A binder for this site on single-stranded DNA-binding protein faced a mixed surface. The target's β-strands displayed oily valine, isoleucine and leucine side chains right beside charged groups and backbone atoms that needed hydrogen-bond partners. The problem was to shield the oily parts from water without stranding the polar ones.

The target's sequence: MNKVVLIGRLTRDPELRFTAGSGTAVATFTLAVDRQFKNKDGQKEADFINIVVWNKLAELVSNYLVKGRQVAIAGRIQTRSYEGNDGQKRYVTEVVAEDVQFLGTREGTGGGSGSKFPSDDVPGFGGGDNDFSPIDGDDDIPF

The starting design, a 64-residue minibinder with three helices: SRAYEELRRNNGYIPDVRSLSPSDRRAVVRFFRRLLGEGPPGENRVALERIYRLFLRALAAAAQ

Here is the predicted structure of the unmutated complex.
């Protein structure tokens, strides 16, 4: 079983890159997730979770997400190892996003957009994309 | 990396939901329902149901 869901805010704009071999799109960003305030003395702490997004979803998030944006992510935890400069094995843990739900969007003034479907003016559809993937119809719809 | 340990243990990280507007809370509920409705049965659905239940409990607690 490898499915996780988290809700957090971007600490900075996504970085979009393309792999050298296949030219595959990859976007990376970090989510800040506020802790539940159970620590001492009312101190608020945030945790930071690295998110990796591939293919058409990568282009979508890079186009529509910016620093401070709230999102919900469903994906899987992936741990990779690599050898550092000192020969020590190092581990990198990240969440590979499979689904993204944009939150906190200012949906214009109409309450009509607030309850129904972010799909009308949600960046996932209204970003100049099409109705198949918000980017260009690959198999990775935001869910 | 305590955050990742929590993710592994609970299959999710539910933040302080008081920071979510009512429309955001509805969007997250719809997100969960979509994921649960489309996914095949199996361990991933069980994990999603568990995370969703935790989120709903957090919402209920925040409602007072």
């Amino acid at each position: 079983m490898n499915k996780v869901v988290l809700i957090g805010r971007l600490t900075r704009d996504p970085e979009l890159r393309f792999t050298a071999g296949s030219g595959t799109a990859v976007a990376t960003f970090t989510l800040a997730v506020d802790r539940q305030f159970k620590n001492k003395d009312g101190q608020k702490e945030a945790d930071f979770i690295n998110i990796v997004v591939w293919n058409k979803l990568a282009e979508l998030v890079s186009n529509y997400l910016v620093k401070g944006r709230q999102v919900a992510i469903a994906g899987r935890i992936q741990t990779r190892s690599y050898e550092g400069n000192d020969g020590q094995k190092r581990y990198v843990t990240e969440v590979v996003a499979e689904d993204v739900q944009f939150l906190g969007t200012r949906e214009g003034t109409g309450g009509g957009s607030g309850s129904k479907f972010p799909s009308d003016d949600v960046p996932g559809f209204g970003g100049g994309d099409n109705d198949f993937s918000p980017i260009d119809g690959d198999d990775d719809i935001p869910f | 990396s305590r955050a990742y340990e929590e993710l592994r243990r609970n299959n999710g990280y539910i933040p302080d939901v008081r920071s979510l507007s009512p429309s955001d809370r509805r969007a997250v509920v719809r997100f969960f329902r979509r994921l649960l409705g489309e996914g095949p049965p199996g361990e991933n659905r069980v994990a999603l149901e568990r995370i969703y239940r935790l989120f709903l409990r957090a919402l209920a607690a925040a409602a007072q």

Nothing here was measured: the structures were predicted, and every binding outcome was inferred from them. Each mutant was made from, and compared with, the best design so far, called the incumbent.

The first mutant carried Leu48Lys, in helix 3, where leucine rested against the target's Lys3. The predicted effect was strongly negative, and the binder could no longer be placed reliably on the target. Leucine can lie along the hydrocarbon stem of a lysine, whereas a second lysine probably brought two positive charges together.

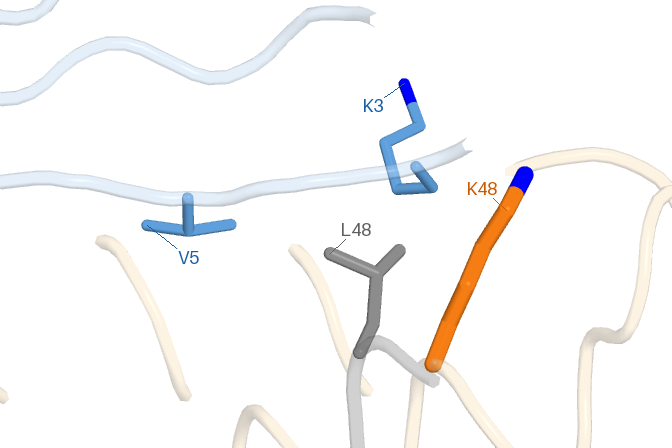
Leu48Lys near target Lys3 and Val5, with the old side chain in gray, the new one in orange and target residues in blue. Here and below, any dashes link polar atoms that lie close in one sampled model; the text goes by what most predictions agree on, which may be fewer bonds.

Val28Phe enlarged a helix 2 residue that nestled against the target's Ile7 and Leu103. This had a large negative predicted effect. No dependable binding arrangement emerged, perhaps because the ring, although hydrophobic, needed more room than valine had occupied.

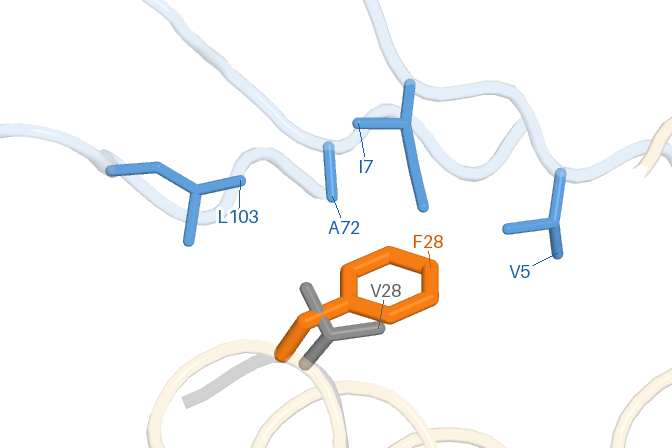
Val28Phe overlaid on the incumbent's pose, with target Val5, Ile7, Ala72 and Leu103.

Ile51Ala trimmed a helix 3 side chain that touched the target's Val5. The predicted effect was positive, and this mutant became the incumbent. Alanine still reached Val5, and binder Ala47 gained contact with target Lys3, though packing against target Met1 and Ala74 thinned. The smaller side chain may have let the helix settle more comfortably.

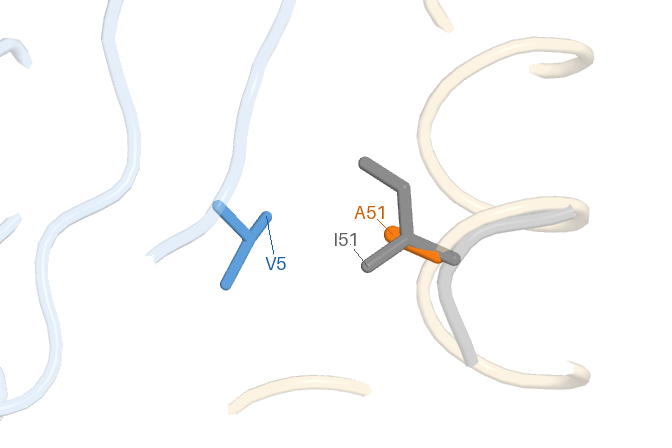
Ile51Ala beside the target's Val5.

In the loop after helix 1, Gly12Pro replaced a residue that only grazed the target's Val5. The predicted effect proved sharply negative, with no trustworthy placement of the binder. With so little contact to lose, the likely cause was backbone shape: glycine permits angles that proline's ring forbids, and both its neighbours hydrogen-bonded to the backbone of target Val5.

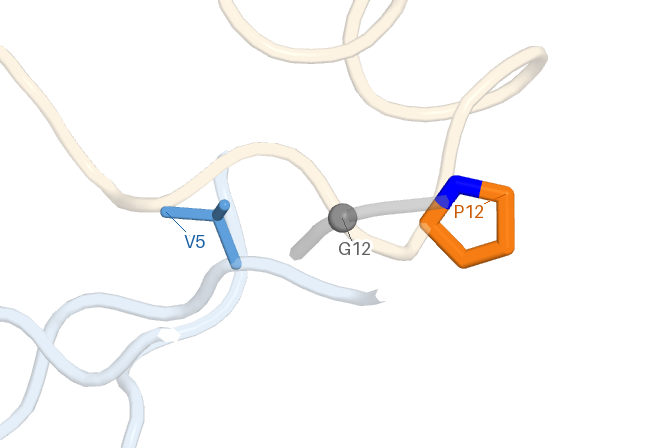
Gly12Pro overlaid on the incumbent's pose, next to target Val5.

Tyr4Asn altered a busy position in helix 1. The tyrosine lay against the target's Ile49, Thr93 and Glu94 and hydrogen-bonded to the backbone of its Asn50 and Thr93. A large negative effect was predicted. Asparagine made no lasting contact, the binder moved, and its Leu7 and Arg8 let go of target Val4 and Ile77. A short, polar side chain was probably a poor cover for this partly oily patch.

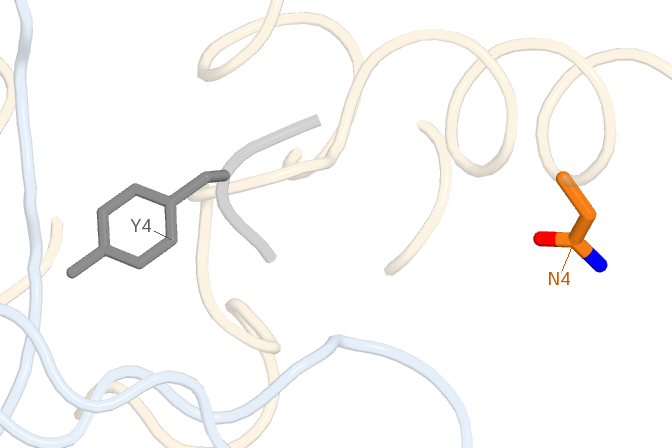
Tyr4Asn, with no target residue near enough to be drawn.

Leu56Tyr put an aromatic ring in helix 3, where leucine touched the target's terminal Phe143. The predicted effect was roughly neutral, so the incumbent stayed. The binder shifted and tyrosine found no steady partner, suggesting that this contact with the target's tail mattered little.

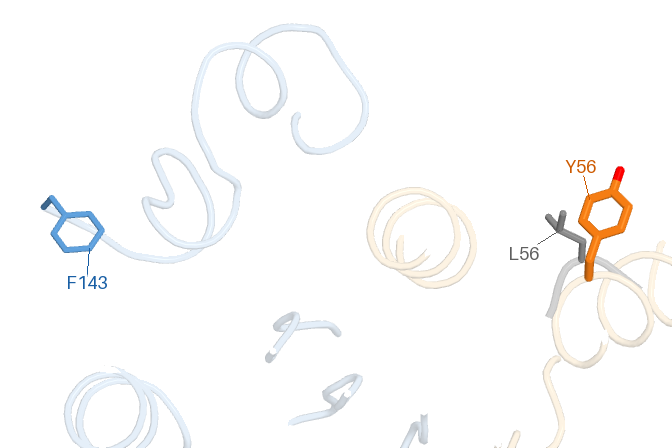
Leu56Tyr and the target's Phe143.

Tyr4Arg exchanged the ring lying on target Ile49, Thr93 and Glu94 for a long, charged chain. Here the predicted effect was heavily negative, and the binder's position became uncertain. Even with a glutamate nearby, arginine's charge may have been too costly to tuck against Ile49.

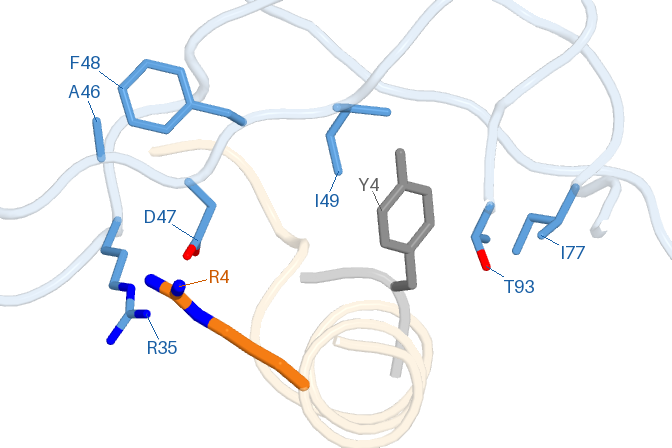
Tyr4Arg overlaid on the incumbent's pose, among target residues including Arg35, Asp47, Ile49 and Thr93.

The next mutant paired Tyr4Leu, at that same tyrosine, with Phe32Met in helix 2, where phenylalanine touched the target's Val5. Together they had a strongly negative predicted effect. Leucine kept contact with target Ile49 and Thr93 but made neither hydrogen bond, while methionine still reached Val5. The binder shifted, and its Asn11 lost the backbone hydrogen bond to Val5. This mutant alone could not apportion the blame.

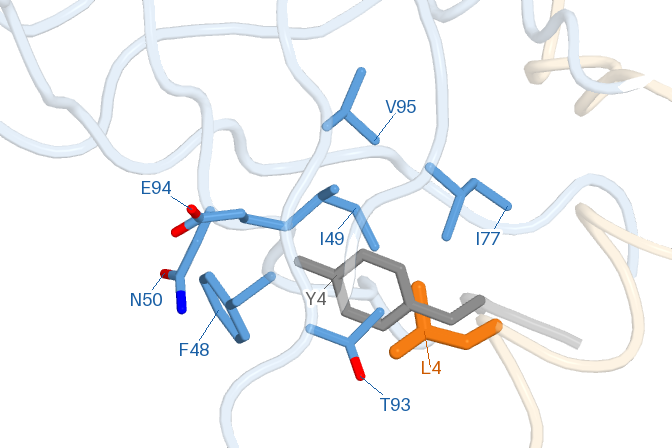
Tyr4Leu among target residues including Ile49, Asn50, Thr93 and Glu94.

Glu43Gly and Asn44Ala removed two polar side chains from helix 3. The glutamate had hydrogen-bonded to the backbone of target Met1, and the asparagine had leaned on target Lys3. The predicted effect was positive, and both replacements joined Ala51 in the incumbent. In the adjusted pose, glycine had no regular partner, while alanine retained the Lys3 contact. Less polar bulk may have eased the fit, though neither replacement could be credited separately.

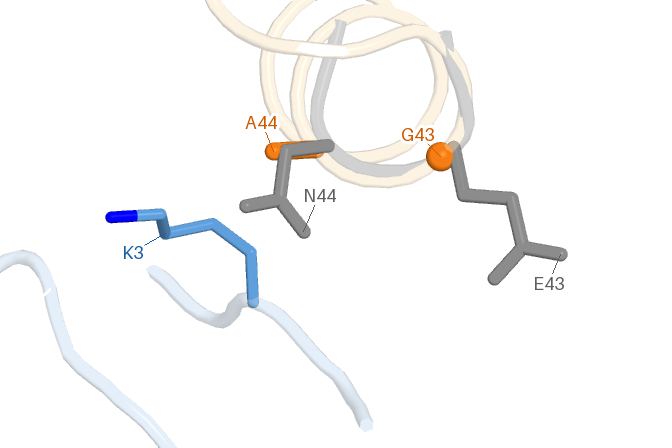
Glu43Gly and Asn44Ala near the target's Lys3.

Leu7Ile came with Asn11Asp. Leu7, in helix 1, touched the target's Val4 and Ile49, and Asn11, in the loop, hydrogen-bonded to the target's backbone at Lys3 and Val5. The pair's predicted effect was negative. As the binder moved, isoleucine added contacts with target Leu6 and Ile77, but aspartate merely brushed the strand. Its side chain cannot donate a hydrogen bond as asparagine's can, a loss that may have outweighed the extra packing.

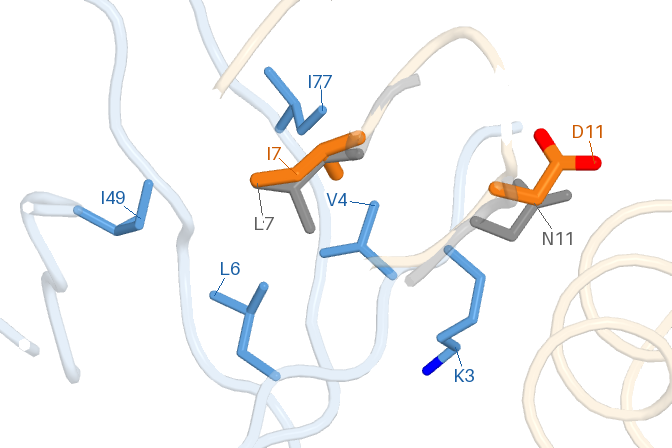
Leu7Ile and Asn11Asp with target Lys3, Val4, Leu6, Ile49 and Ile77.

Tyr4Leu was then tried alone, removing the ring that contacted target Ile49, Thr93 and Glu94. Its predicted effect was large and negative, even without Phe32Met. Leucine sat against target Ile77 and Thr93 in a shifted pose, and a new salt bridge from binder Glu6 to target Arg35 did not compensate. Being hydrophobic was apparently insufficient here, and leucine's particular shape may have fitted poorly.

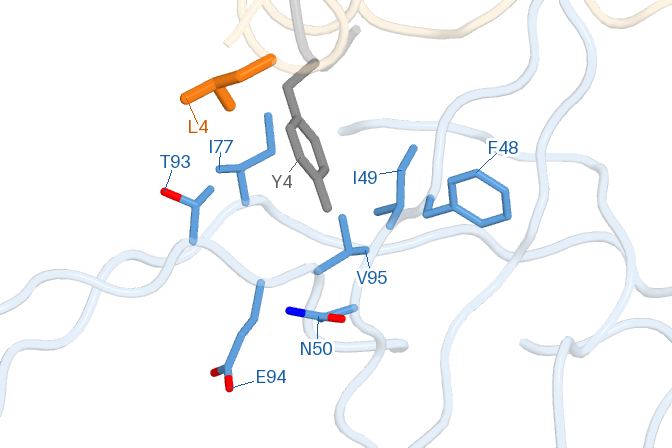
The single Tyr4Leu replacement near target Ile49, Ile77, Thr93 and their neighbours.

Another mutant combined Asp16Thr and Phe31Thr. The loop aspartate only skimmed the target's Asp34, Gln36 and Lys44, whereas the helix 2 phenylalanine spread across target Ala72 to Ala74 and Asp99 to Gln101. The predicted effect was severely negative, leaving no convincing complex. Losing the ring was the likelier cause, since threonine could hardly span both strands, but the two replacements were not separated.

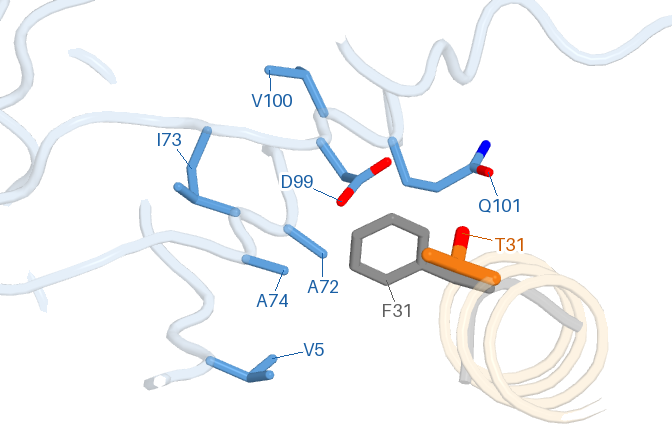
Phe31Thr overlaid on the incumbent's pose, by target Val5, Ala72 to Ala74 and Asp99 to Gln101.

Tyr13Lys and Pro15Tyr both changed the loop. Tyr13 paired its backbone with target Val5, touched target Val33 and hydrogen-bonded to target Asp47, while Pro15 rested on target Ile7. A strongly negative predicted effect followed, and no clear binding position remained. Removing one ring may have uncovered Val33, or adding another may have crowded the loop.

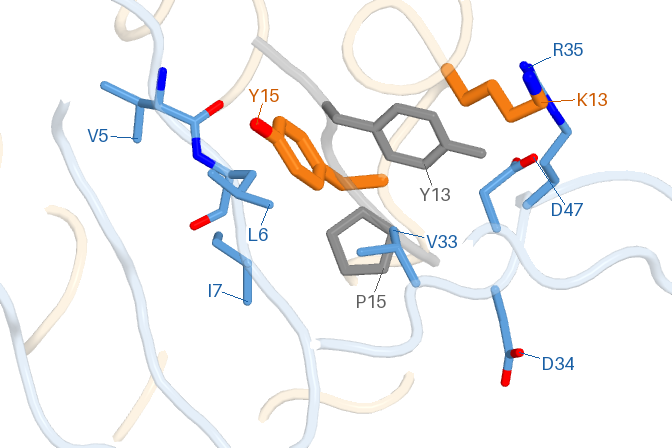
Tyr13Lys and Pro15Tyr overlaid on the incumbent's pose, with target residues including Val5, Ile7, Val33 and Asp47.

Pro15Ser put a small polar residue in place of the proline on target Ile7. The predicted effect was about neutral, and proline was retained. Serine still touched Ile7 and added hydrogen bonds to the target's backbone at Ile7 and Asp34. Those gains may have been offset by a floppier loop.

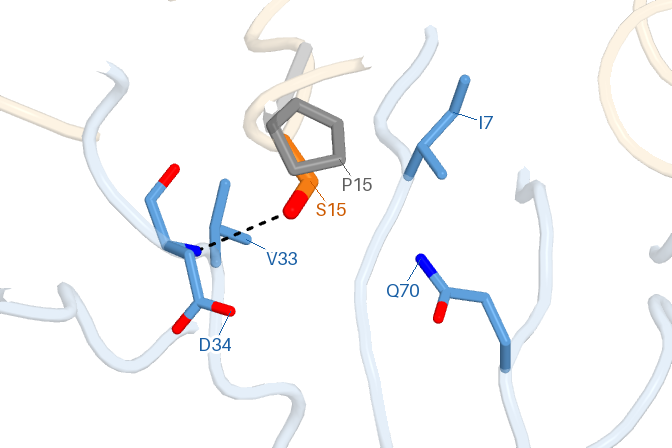
Pro15Ser with target Ile7, Val33, Asp34 and Gln70.

In helix 2, Phe31Gln was paired with Leu35Arg. The phenylalanine bridged the target strands carrying Ala72 and Gln101, and both old residues touched target Asp99. The predicted effect was strongly negative, and the binder found no well-defined seat. Although arginine might have paired with Asp99, two polar side chains probably made a poor substitute for this oily face of the helix. Their separate contributions remained unknown.

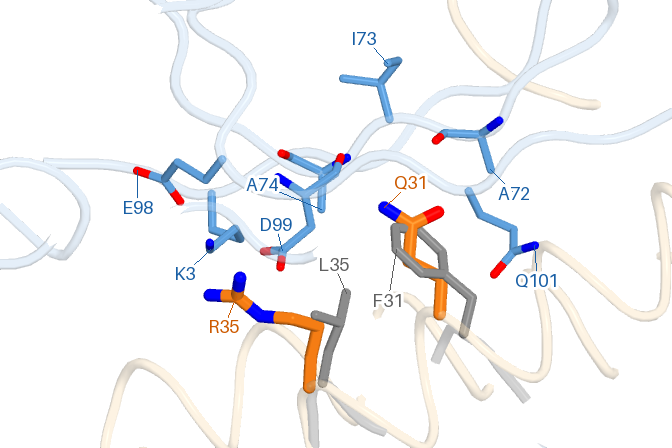
Phe31Gln and Leu35Arg overlaid on the incumbent's pose, with target residues including Ala72 to Ala74, Asp99 and Gln101.

Arg8Trp and Pro15Phe introduced aromatic rings where the helix 1 arginine touched target Ile77 and the loop proline touched target Ile7. Their combined predicted effect was deeply negative. Tryptophan held no consistent contact, although phenylalanine reached target Val5 and Ile7. The binder shifted, bringing like charges together: its Asp16 near target Asp34, and its Arg18 near target Lys44. Either ring's bulk could have forced that arrangement.

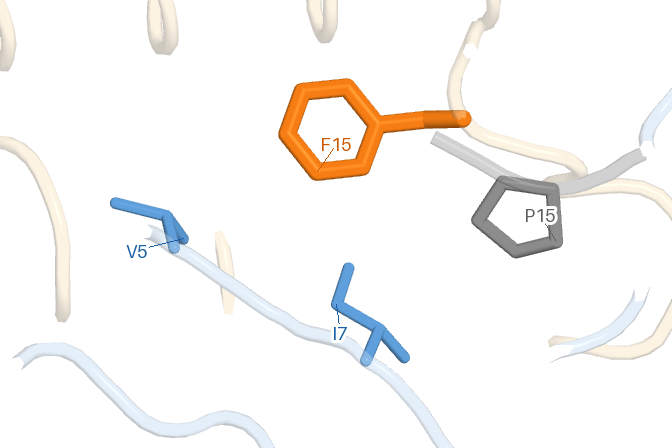
Pro15Phe beside the target's Val5 and Ile7.

Tyr4Ile placed a β-branched side chain where tyrosine lay on target Ile49, Thr93 and Glu94 and hydrogen-bonded to the nearby backbone. The predicted effect was close to neutral, and the incumbent kept its tyrosine. Isoleucine touched only Thr93, but in the shifted pose binder Arg2 met target Arg35 and binder Pro15 met target Val33, which may have compensated. Tyrosine's hydrogen bonds thus appeared dispensable, though the contacts did not clearly explain why isoleucine fared so much better than leucine.

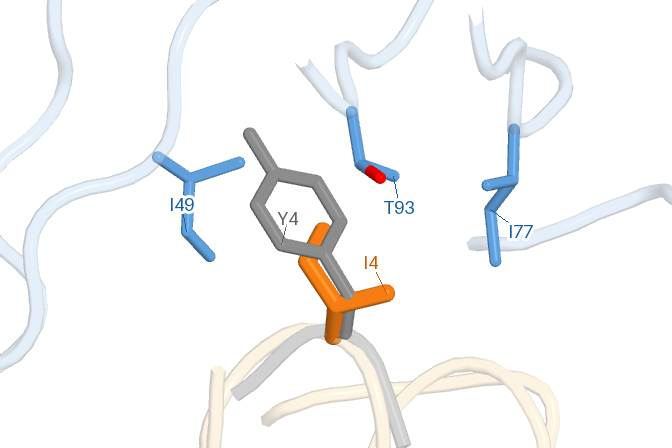
Tyr4Ile with target Ile49, Ile77 and Thr93.

Ile14Phe enlarged a loop residue that made only glancing contact with the target's Ile7. The predicted effect was positive, making this mutant the incumbent. The ring lay along target Val5, Leu6 and Ile7. As the binder adjusted, its Pro15 reached target Val33 and its Arg34 reached target Gly124, while its Leu7 left target Ile49. Phenylalanine probably covered an oily stretch of strand that isoleucine had scarcely reached.

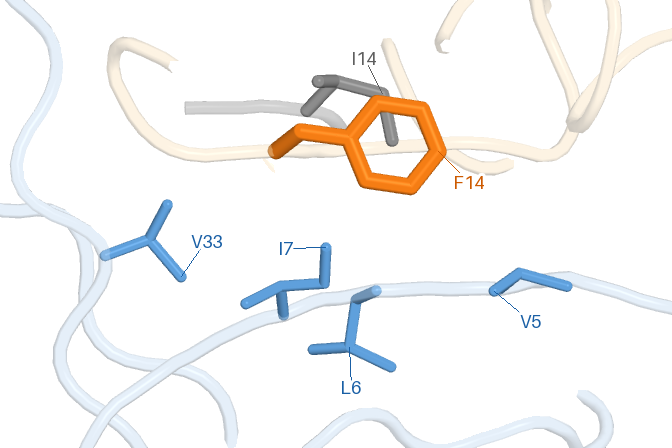
Ile14Phe with target Val5, Leu6, Ile7 and Val33.

That mutant was the best design overall. It carried Ile14Phe, Glu43Gly, Asn44Ala and Ile51Ala, whose combined predicted effect relative to the start was large and positive, and its interface was modelled with confidence.

The final sequence: SRAYEELRRNNGYFPDVRSLSPSDRRAVVRFFRRLLGEGPPGGARVALERAYRLFLRALAAAAQ

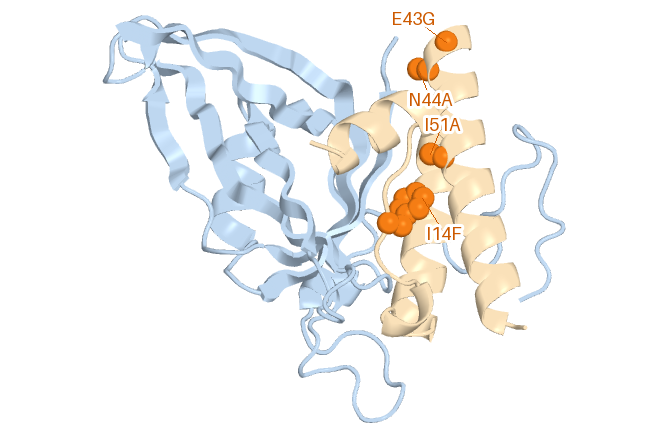
The whole final complex, with the target in pale blue, the binder in pale orange and the side chains that differ from the start as orange spheres.

The predictions favored a binder that covered the target's strand from Lys3 to Ile7 while pairing with its backbone. In the binder's loop, that meant Asn11 and Tyr13 for hydrogen bonds, a flexible glycine between them, an aromatic ring at position 14 and a compact proline or serine at 15. In helix 1, position 4 accepted tyrosine or isoleucine against target Thr93, but not asparagine, arginine or leucine. Helix 2 did best with a modest valine at 28 and a broad phenylalanine at 31, although the evidence for positions 11, 13 and 31 came only from paired replacements. Helix 3 was favored with small residues at 51 and, jointly, at 43 and 44, and with leucine at 48.

The predictions argued against a positive charge facing target Lys3, proline at binder position 12, polar side chains on the oily face of helix 2, and large aromatic rings at 28 or, less certainly, 15. Added bulk was favored only where a binder residue had barely reached the hydrophobic strand beside it.